Engineer: The target is a hydrogenase maturation protease from Oscillatoriales, possibly just one domain of it, and the binder is a 94-residue minibinder.

Target: MILVIGYGNDLRSDDAVGRRVAEVVSQWDLPDVTSISVHQLTPELSETLSGVEIAIFVDASTNGLEEVTVNPITPLESGFSLTHGCDPRSLLTLAQILYGNCPQAWLVQIPVSDLSIGESLSAIAQTGITQALAEIRRLIPENTAENLSVL

Starting binder: RKLNEEDYKEIVRKAGRLFFAFFGLEEFDGYGDEIEDSLLKFFKNGEDMEEFVKEIARENGYDPDSPAFRRVLRKLLPKIKEDFEELKKEYEEQ

Structure prediction before any mutation:
Amino acid sequence: MILVIGYGNDLRSDDAVGRRVAEVVSQWDLPDVTSISVHQLTPELSETLSGVEIAIFVDASTNGLEEVTVNPITPLESGFSLTHGCDPRSLLTLAQILYGNCPQAWLVQIPVSDLSIGESLSAIAQTGITQALAEIRRLIPENTAENLSVL
Amino acid sequence: RKLNEEDYKEIVRKAGRLFFAFFGLEEFDGYGDEIEDSLLKFFKNGEDMEEFVKEIARENGYDPDSPAFRRVLRKLLPKIKEDFEELKKEYEEQ
Repeated sequence: MILVIGYGNDLRSDDAVGRRVAEVVSQWDLPDVTSISVHQLTPELSETLSGVEIAIFVDASTNGLEEVTVNPITPLESGFSLTHGCDPRSLLTLAQILYGNCPQAWLVQIPVSDLSIGESLSAIAQTGITQALAEIRRLIPENTAENLSVL
Repeated sequence: RKLNEEDYKEIVRKAGRLFFAFFGLEEFDGYGDEIEDSLLKFFKNGEDMEEFVKEIARENGYDPDSPAFRRVLRKLLPKIKEDFEELKKEYEEQ
């Protein structure tokens, strides 16, 4: 079971890119893949995360990179300060501590340039969506049941 | 040893980290002292934090009345209390 979570404010232009990616992934109709598009991450997602093997978070990034990045993420270590709002590492931490299970997790970050009020996506954001979809497809096993039967 | 007020504040801050993670809050951001006081009352007296938690959840855009939110909260509060009791023992044995 694989969970894709795209999140962001779709009234803030490029901040919607993660949601757009999740909506496209949902249309792939892949077995064992659930893809959700949400405005923000919420604490109750920790329960959902504790029940999946792989989680892929998709978000907008203003970190100055020009290409999509894909990085593994893990629960927060003891003593780390948390940011405002619920974020992927906080959710993984809650899943591990409250339920004893944490999925293998990836953060896909899409470079964006326009967070003004609006519903239009910049050209950079649109290119990033295409790149993110390719990366997510690579993270999803082509046929996990077939591979296990050969071994 | 006997624990003083600073010991209890330190214990509450450590045990309360999951509460801050639950709401995506930093320990000292706007709610720090109020949350610490409410957690201390919960640990010492068993006072119900329900209305306080609902207020914070709504201010952060969460739905405290959803069954899923309530299920996670029911896991969170006992865990925090367990952590508080473990830390209290450690401090008393110093």

What is the site like?

Analyst: It spans two helical stretches of the target, around P43 to E47 and S90 to Y99, and nearby loops, including L76 to D87. Every structure and effect on binding here is a computed estimate, with nothing measured.

Engineer: The first candidate is Y62W, at a binder loop tyrosine resting on target T42 and P43. Does it bind less well than its parent, the starting design?

Analyst: Yes, less well by prediction, so it is dropped. Tryptophan reaches the same residues, and its extra bulk may simply fit less comfortably.

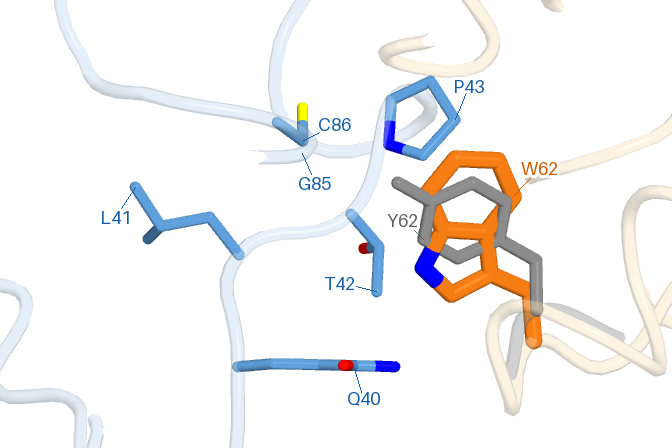
Y62W near target T42 and P43, with the old side chain gray, the new one orange and target residues blue. In every panel, a dashed line is a polar contact in that particular model; a bond that most other predictions lack is treated as absent in the text.

Engineer: Binder R71, in helix 4, forms a salt bridge with target E47. What would you expect R71H to do to binding?

Analyst: Probably weaken it greatly. The model cannot place this candidate reliably. Histidine is shorter and mostly uncharged, so it likely cannot replace the bridge.

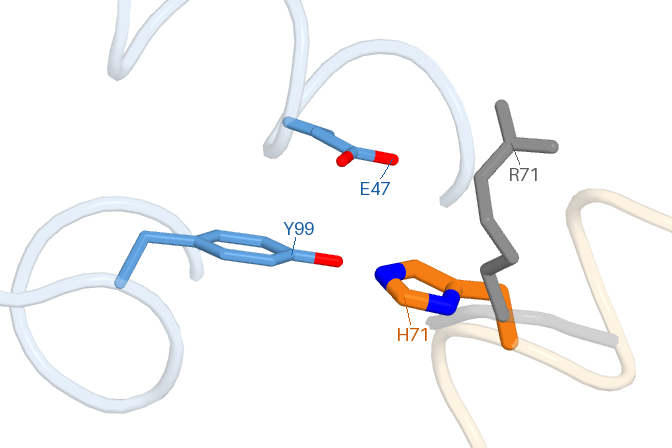
R71H with target E47 and Y99.

Engineer: Quick question: does K79S improve binding? That helix 4 lysine lies against target I97 and L98.

Analyst: No, predicted binding is far worse, again without a trustworthy pose. Lysine's long carbon stem can cover hydrophobic residues, and serine is presumably too short for that.

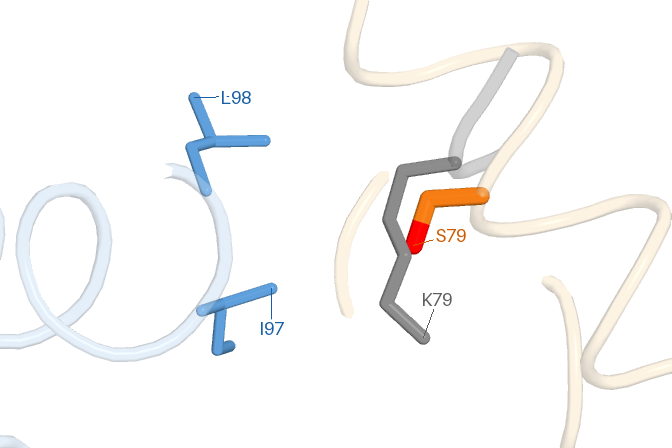
K79S with target I97 and L98.

Engineer: Binder N60, in helix 3, has a backbone hydrogen bond to target Q40. Does N60Q bind less well than the parent?

Analyst: No, it is predicted to bind better and becomes the parent. The bond remains, while binder E26 gains contact with target T83, and binder F69 with P43. The binder may settle differently, but the local contacts don't explain the gain.

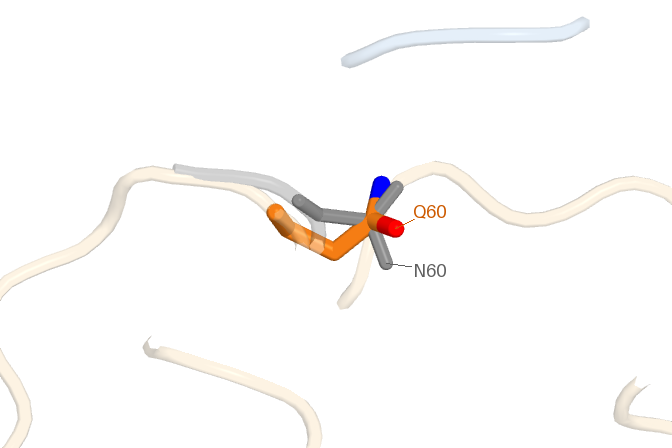
N60Q, with no target residue near enough to be drawn.

Engineer: What do you expect from A21I? The alanine, in binder helix 1, touches target F80.

Analyst: Probably stronger binding, so it is carried forward with N60Q. Isoleucine reaches target L76, L82, S90 and L94. The larger side chain likely fills a mostly hydrophobic space that alanine leaves open.

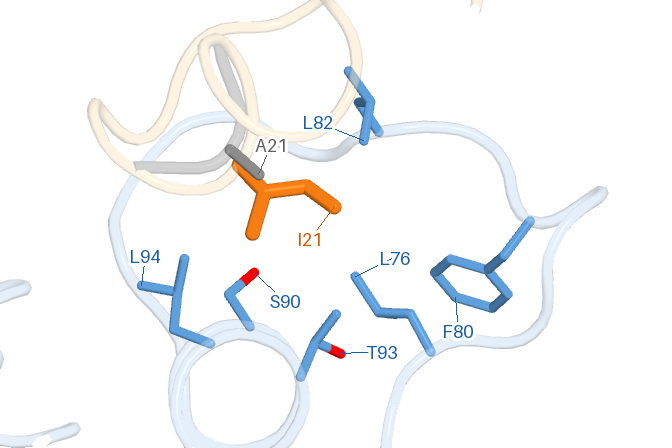
A21I among target L76, F80, L82, S90 and L94.

Engineer: Does L18K help? In the parent, this helix 1 leucine sits on target L94 and I97.

Analyst: No, modelled binding is worse. Lysine keeps I97 but loses L94. Binder L76 gains target L98, but binder K79 leaves I97 and L98, and binder Q60 loses its bond to Q40. A charge probably suits this greasy patch poorly.

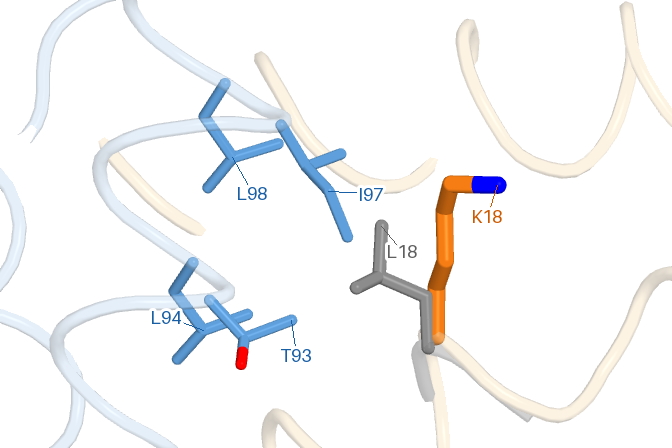
L18K near target L94, I97 and L98.

Engineer: Does Y62F, at the tyrosine on target T42 and P43, bind less well than the parent?

Analyst: No, about as well by prediction, and the parent stays. Phenylalanine keeps the same contacts. Together with the tryptophan result, this suggests that ring size matters and the hydroxyl adds little.

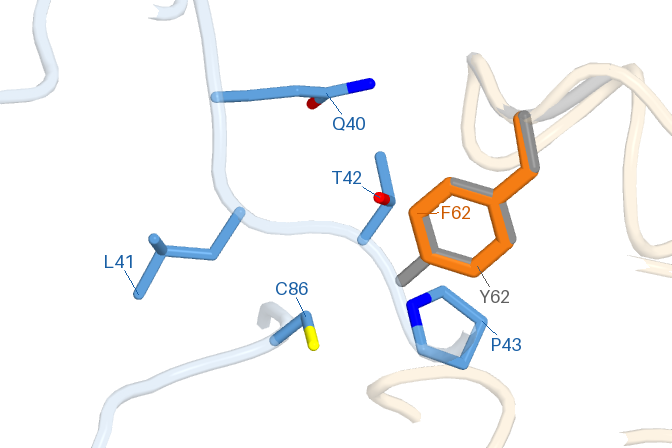
Y62F near target T42 and P43.

Engineer: Next come F22I, L25Q, F69Y and K79R together. Binder F22 lies on target P43 and L94, L25 grazes L82 and T83, F69 meets P43 and E44, and K79 covers I97 and L98. What should happen to binding?

Analyst: It probably weakens a great deal. Binder I22 loses L94, and R79 trades L98 for a hydrogen bond to the I97 backbone, while Q25 and Y69 keep the old contacts. Binder R17 also lets go of target F80 and L82, and binder G24 of G85. Thinner hydrophobic packing may contribute, but no single mutation can be blamed.

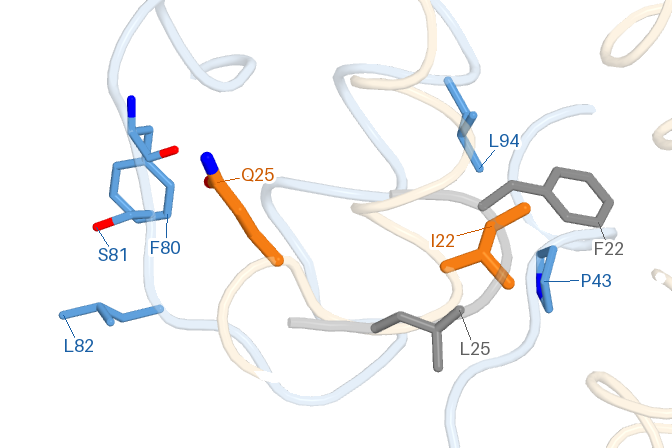
F22I and L25Q near target P43, L82 and L94.

Engineer: Do F22V, E26L, A68R and F69W improve binding? Binder F22 spans target P43 and L94, E26 touches T83 and H84, A68 touches E44, and F69 meets P43 and E44.

Analyst: No, the prediction is far worse, and the pose shifts. Binder V22 keeps only L94, L26 moves to P43, R68 stays on E44, and W69 merely brushes P43. Binder R17, L18 and I21 lose contacts too. Shrinking one ring and enlarging another may spoil the fit around P43, though these mutations aren't tested separately.

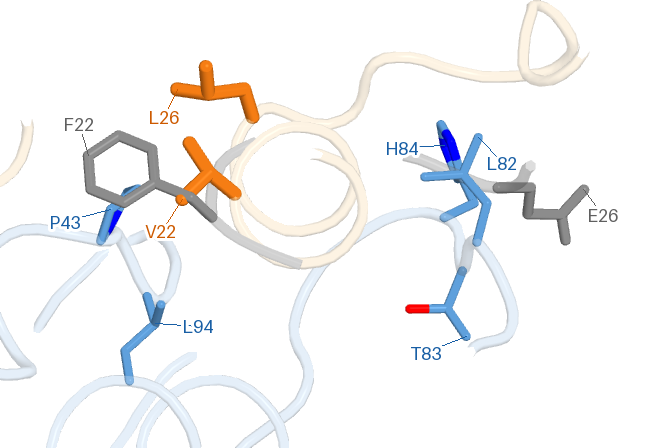
F22V and E26L near target P43, T83, H84 and L94.

Engineer: Now take R17A, R71Q, L76R and K79Q. Binder R17 bonds to the target's F80 backbone and touches L82, R71 pairs with E47, L76 grazes L98, and K79 covers I97 and L98. Does this bind less well than the parent?

Analyst: Yes, far less well in the model, which finds no dependable placement. Losing the charge at binder position 71 fits the R71H result, but any of these mutations could contribute.

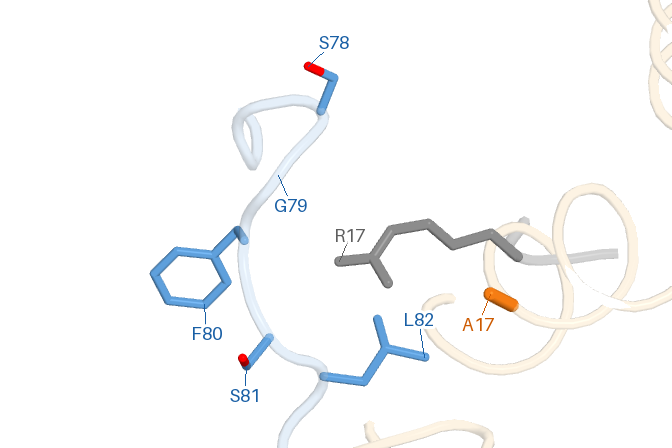
R17A near target F80 and L82, with the candidate overlaid on the parent's pose.

Engineer: What would F22E alone do, at the binder ring between target P43 and L94?

Analyst: Probably weaken binding severely, and no convincing pose emerges. Glutamate likely pays heavily for burying its charge against nonpolar residues, with the acidic target E44 nearby.

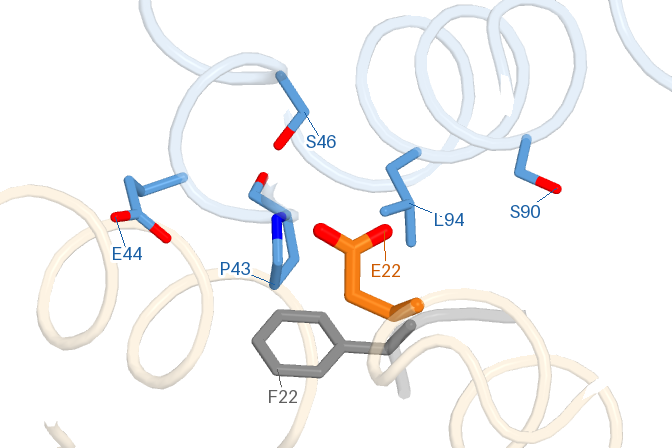
F22E near target P43, E44 and L94, with the candidate overlaid on the parent's pose.

Engineer: Do L18W, Q60H, R71K and L76I help? Binder L18 sits on target L94 and I97, Q60 has the backbone bond to Q40, R71 pairs with E47, and L76 grazes L98.

Analyst: No, computed binding is far worse. Binder H60 and K71 keep the bond and the bridge, I76 settles on L98, and Y62 and V72 gain contacts. However, W18 loses L94, binder R17 leaves F80 and L82, and binder I21 leaves target L76. Tryptophan may crowd helix 1, although its effect isn't isolated.

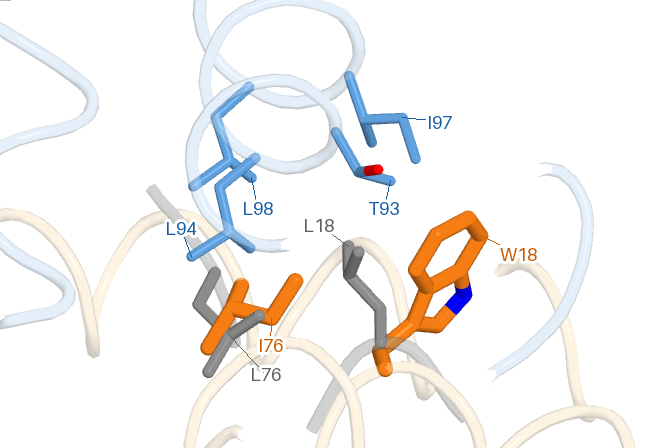
L18W and L76I near target L94, I97 and L98.

Engineer: Consider E26K, E27Q, Y62F and L76I. Binder E26 touches target T83 and H84, E27 grazes L82, Y62 rests on T42 and P43, and L76 grazes L98. Does this bind less well than the parent?

Analyst: Yes, it is predicted to be weaker. Binder K26 adds L82, Q27 brushes S81, F62 keeps its contacts, and I76 meets L98. Binder K75 gains a bond to the L98 backbone, while R17 loses L82. These contacts offer no clear explanation.

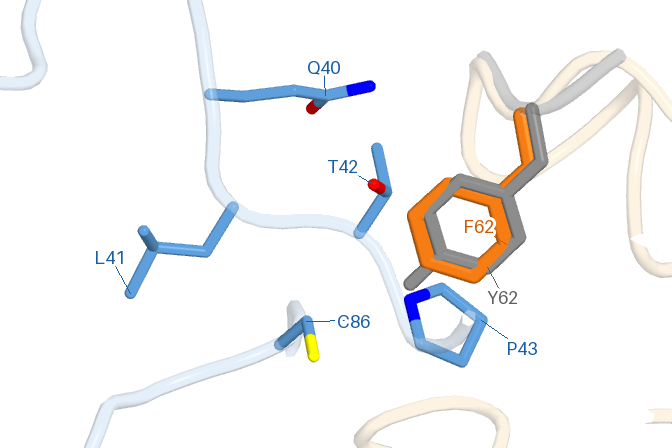
Y62F, one of this candidate's mutations, near target T42 and P43.

Engineer: What do you expect from F22L, A68Q, R71Q and K75Q? Binder F22 lies on target P43 and L94, A68 on E44, and K75 on L98 and Y99, while R71 pairs with E47.

Analyst: Probably much weaker binding, with no reliable pose. Both the ring at 22 and the charge at 71 are gone, and each position has proved sensitive alone, but their shares here are unknown.

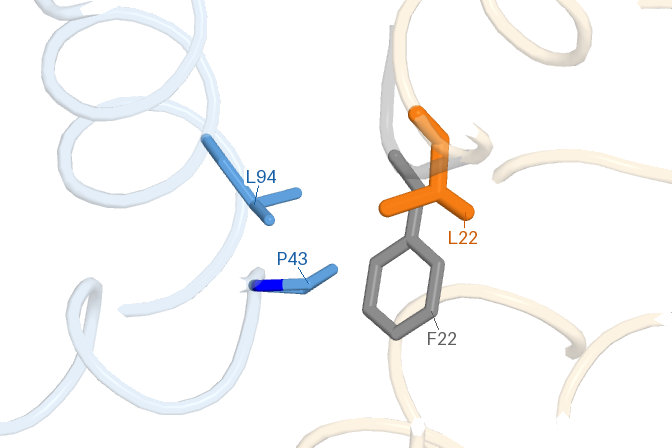
F22L with target P43 and L94.

Engineer: Does V72A improve binding? That helix 4 valine touches target E44.

Analyst: No, predicted binding stays about the same, so the parent keeps valine. Alanine still touches E44, suggesting that the extra methyl groups contribute little.

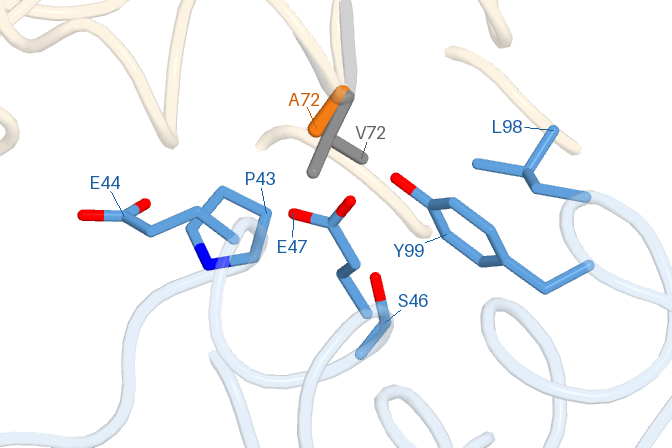
V72A near target P43, E44 and E47.

Engineer: Take F23L, G24D, E26K and E27P. Binder F23 has no steady target contact, G24 bonds backbone to backbone with target G85, E26 touches T83 and H84, and E27 grazes L82. Does this bind less well than the parent?

Analyst: No, it is predicted to bind better, and all four are kept. Binder L23 still has no steady contact, D24 lies against G85 and bonds to its backbone, K26 bonds to the T83 backbone, and both K26 and P27 meet F80. Binder R17 gives up its F80 bond and L82 contact, instead touching S78 and bonding to the backbones of target L76 and G79. Binder I21 leaves target L76.

The two loops may fit together better, perhaps stiffened by proline. No mutation earns the credit alone, and E26K also appears in a weaker candidate.

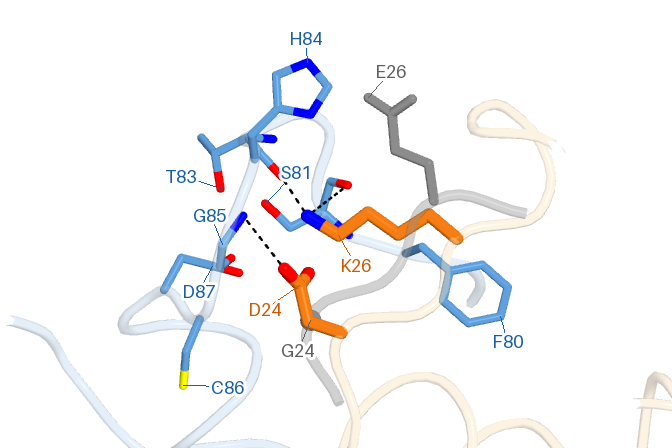
E26K and G24D near target F80, T83, H84 and G85.

Engineer: Which design is best overall?

Analyst: That last candidate, carrying A21I, F23L, G24D, E26K, E27P and N60Q. It is predicted to bind far better than the start, with a confidently modelled interface.

Final binder: RKLNEEDYKEIVRKAGRLFFIFLDLKPFDGYGDEIEDSLLKFFKNGEDMEEFVKEIAREQGYDPDSPAFRRVLRKLLPKIKEDFEELKKEYEEQ

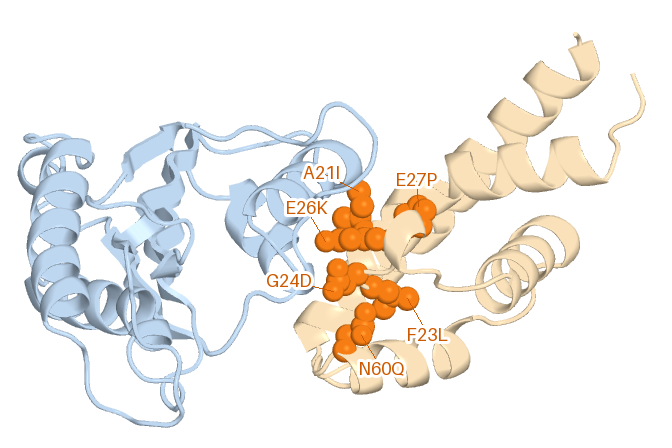
The whole final complex, with the target pale blue, the binder pale orange and side chains that differ from the start as orange spheres.

Engineer: So what does this target want from a binder?

Analyst: The predictions favor hydrophobic side chains on helix 1: leucine at 18 against target I97, isoleucine at 21 against F80, S90 and L94, and phenylalanine at 22 across P43 and L94. On helix 4, they favor arginine at 71 for target E47 and lysine's long stem at 79 for L98.

Binder position 62 takes tyrosine or phenylalanine, and 72 takes valine or alanine. Glutamine is preferred to asparagine at 60, for unclear reasons. Binder R17, D24, K26 and P27 engage the target loop from L76 to G85, though the evidence supports them only as a group.

The predictions argue against lysine at 18, glutamate at 22, tryptophan at 62, and short replacements such as histidine at 71 or serine at 79.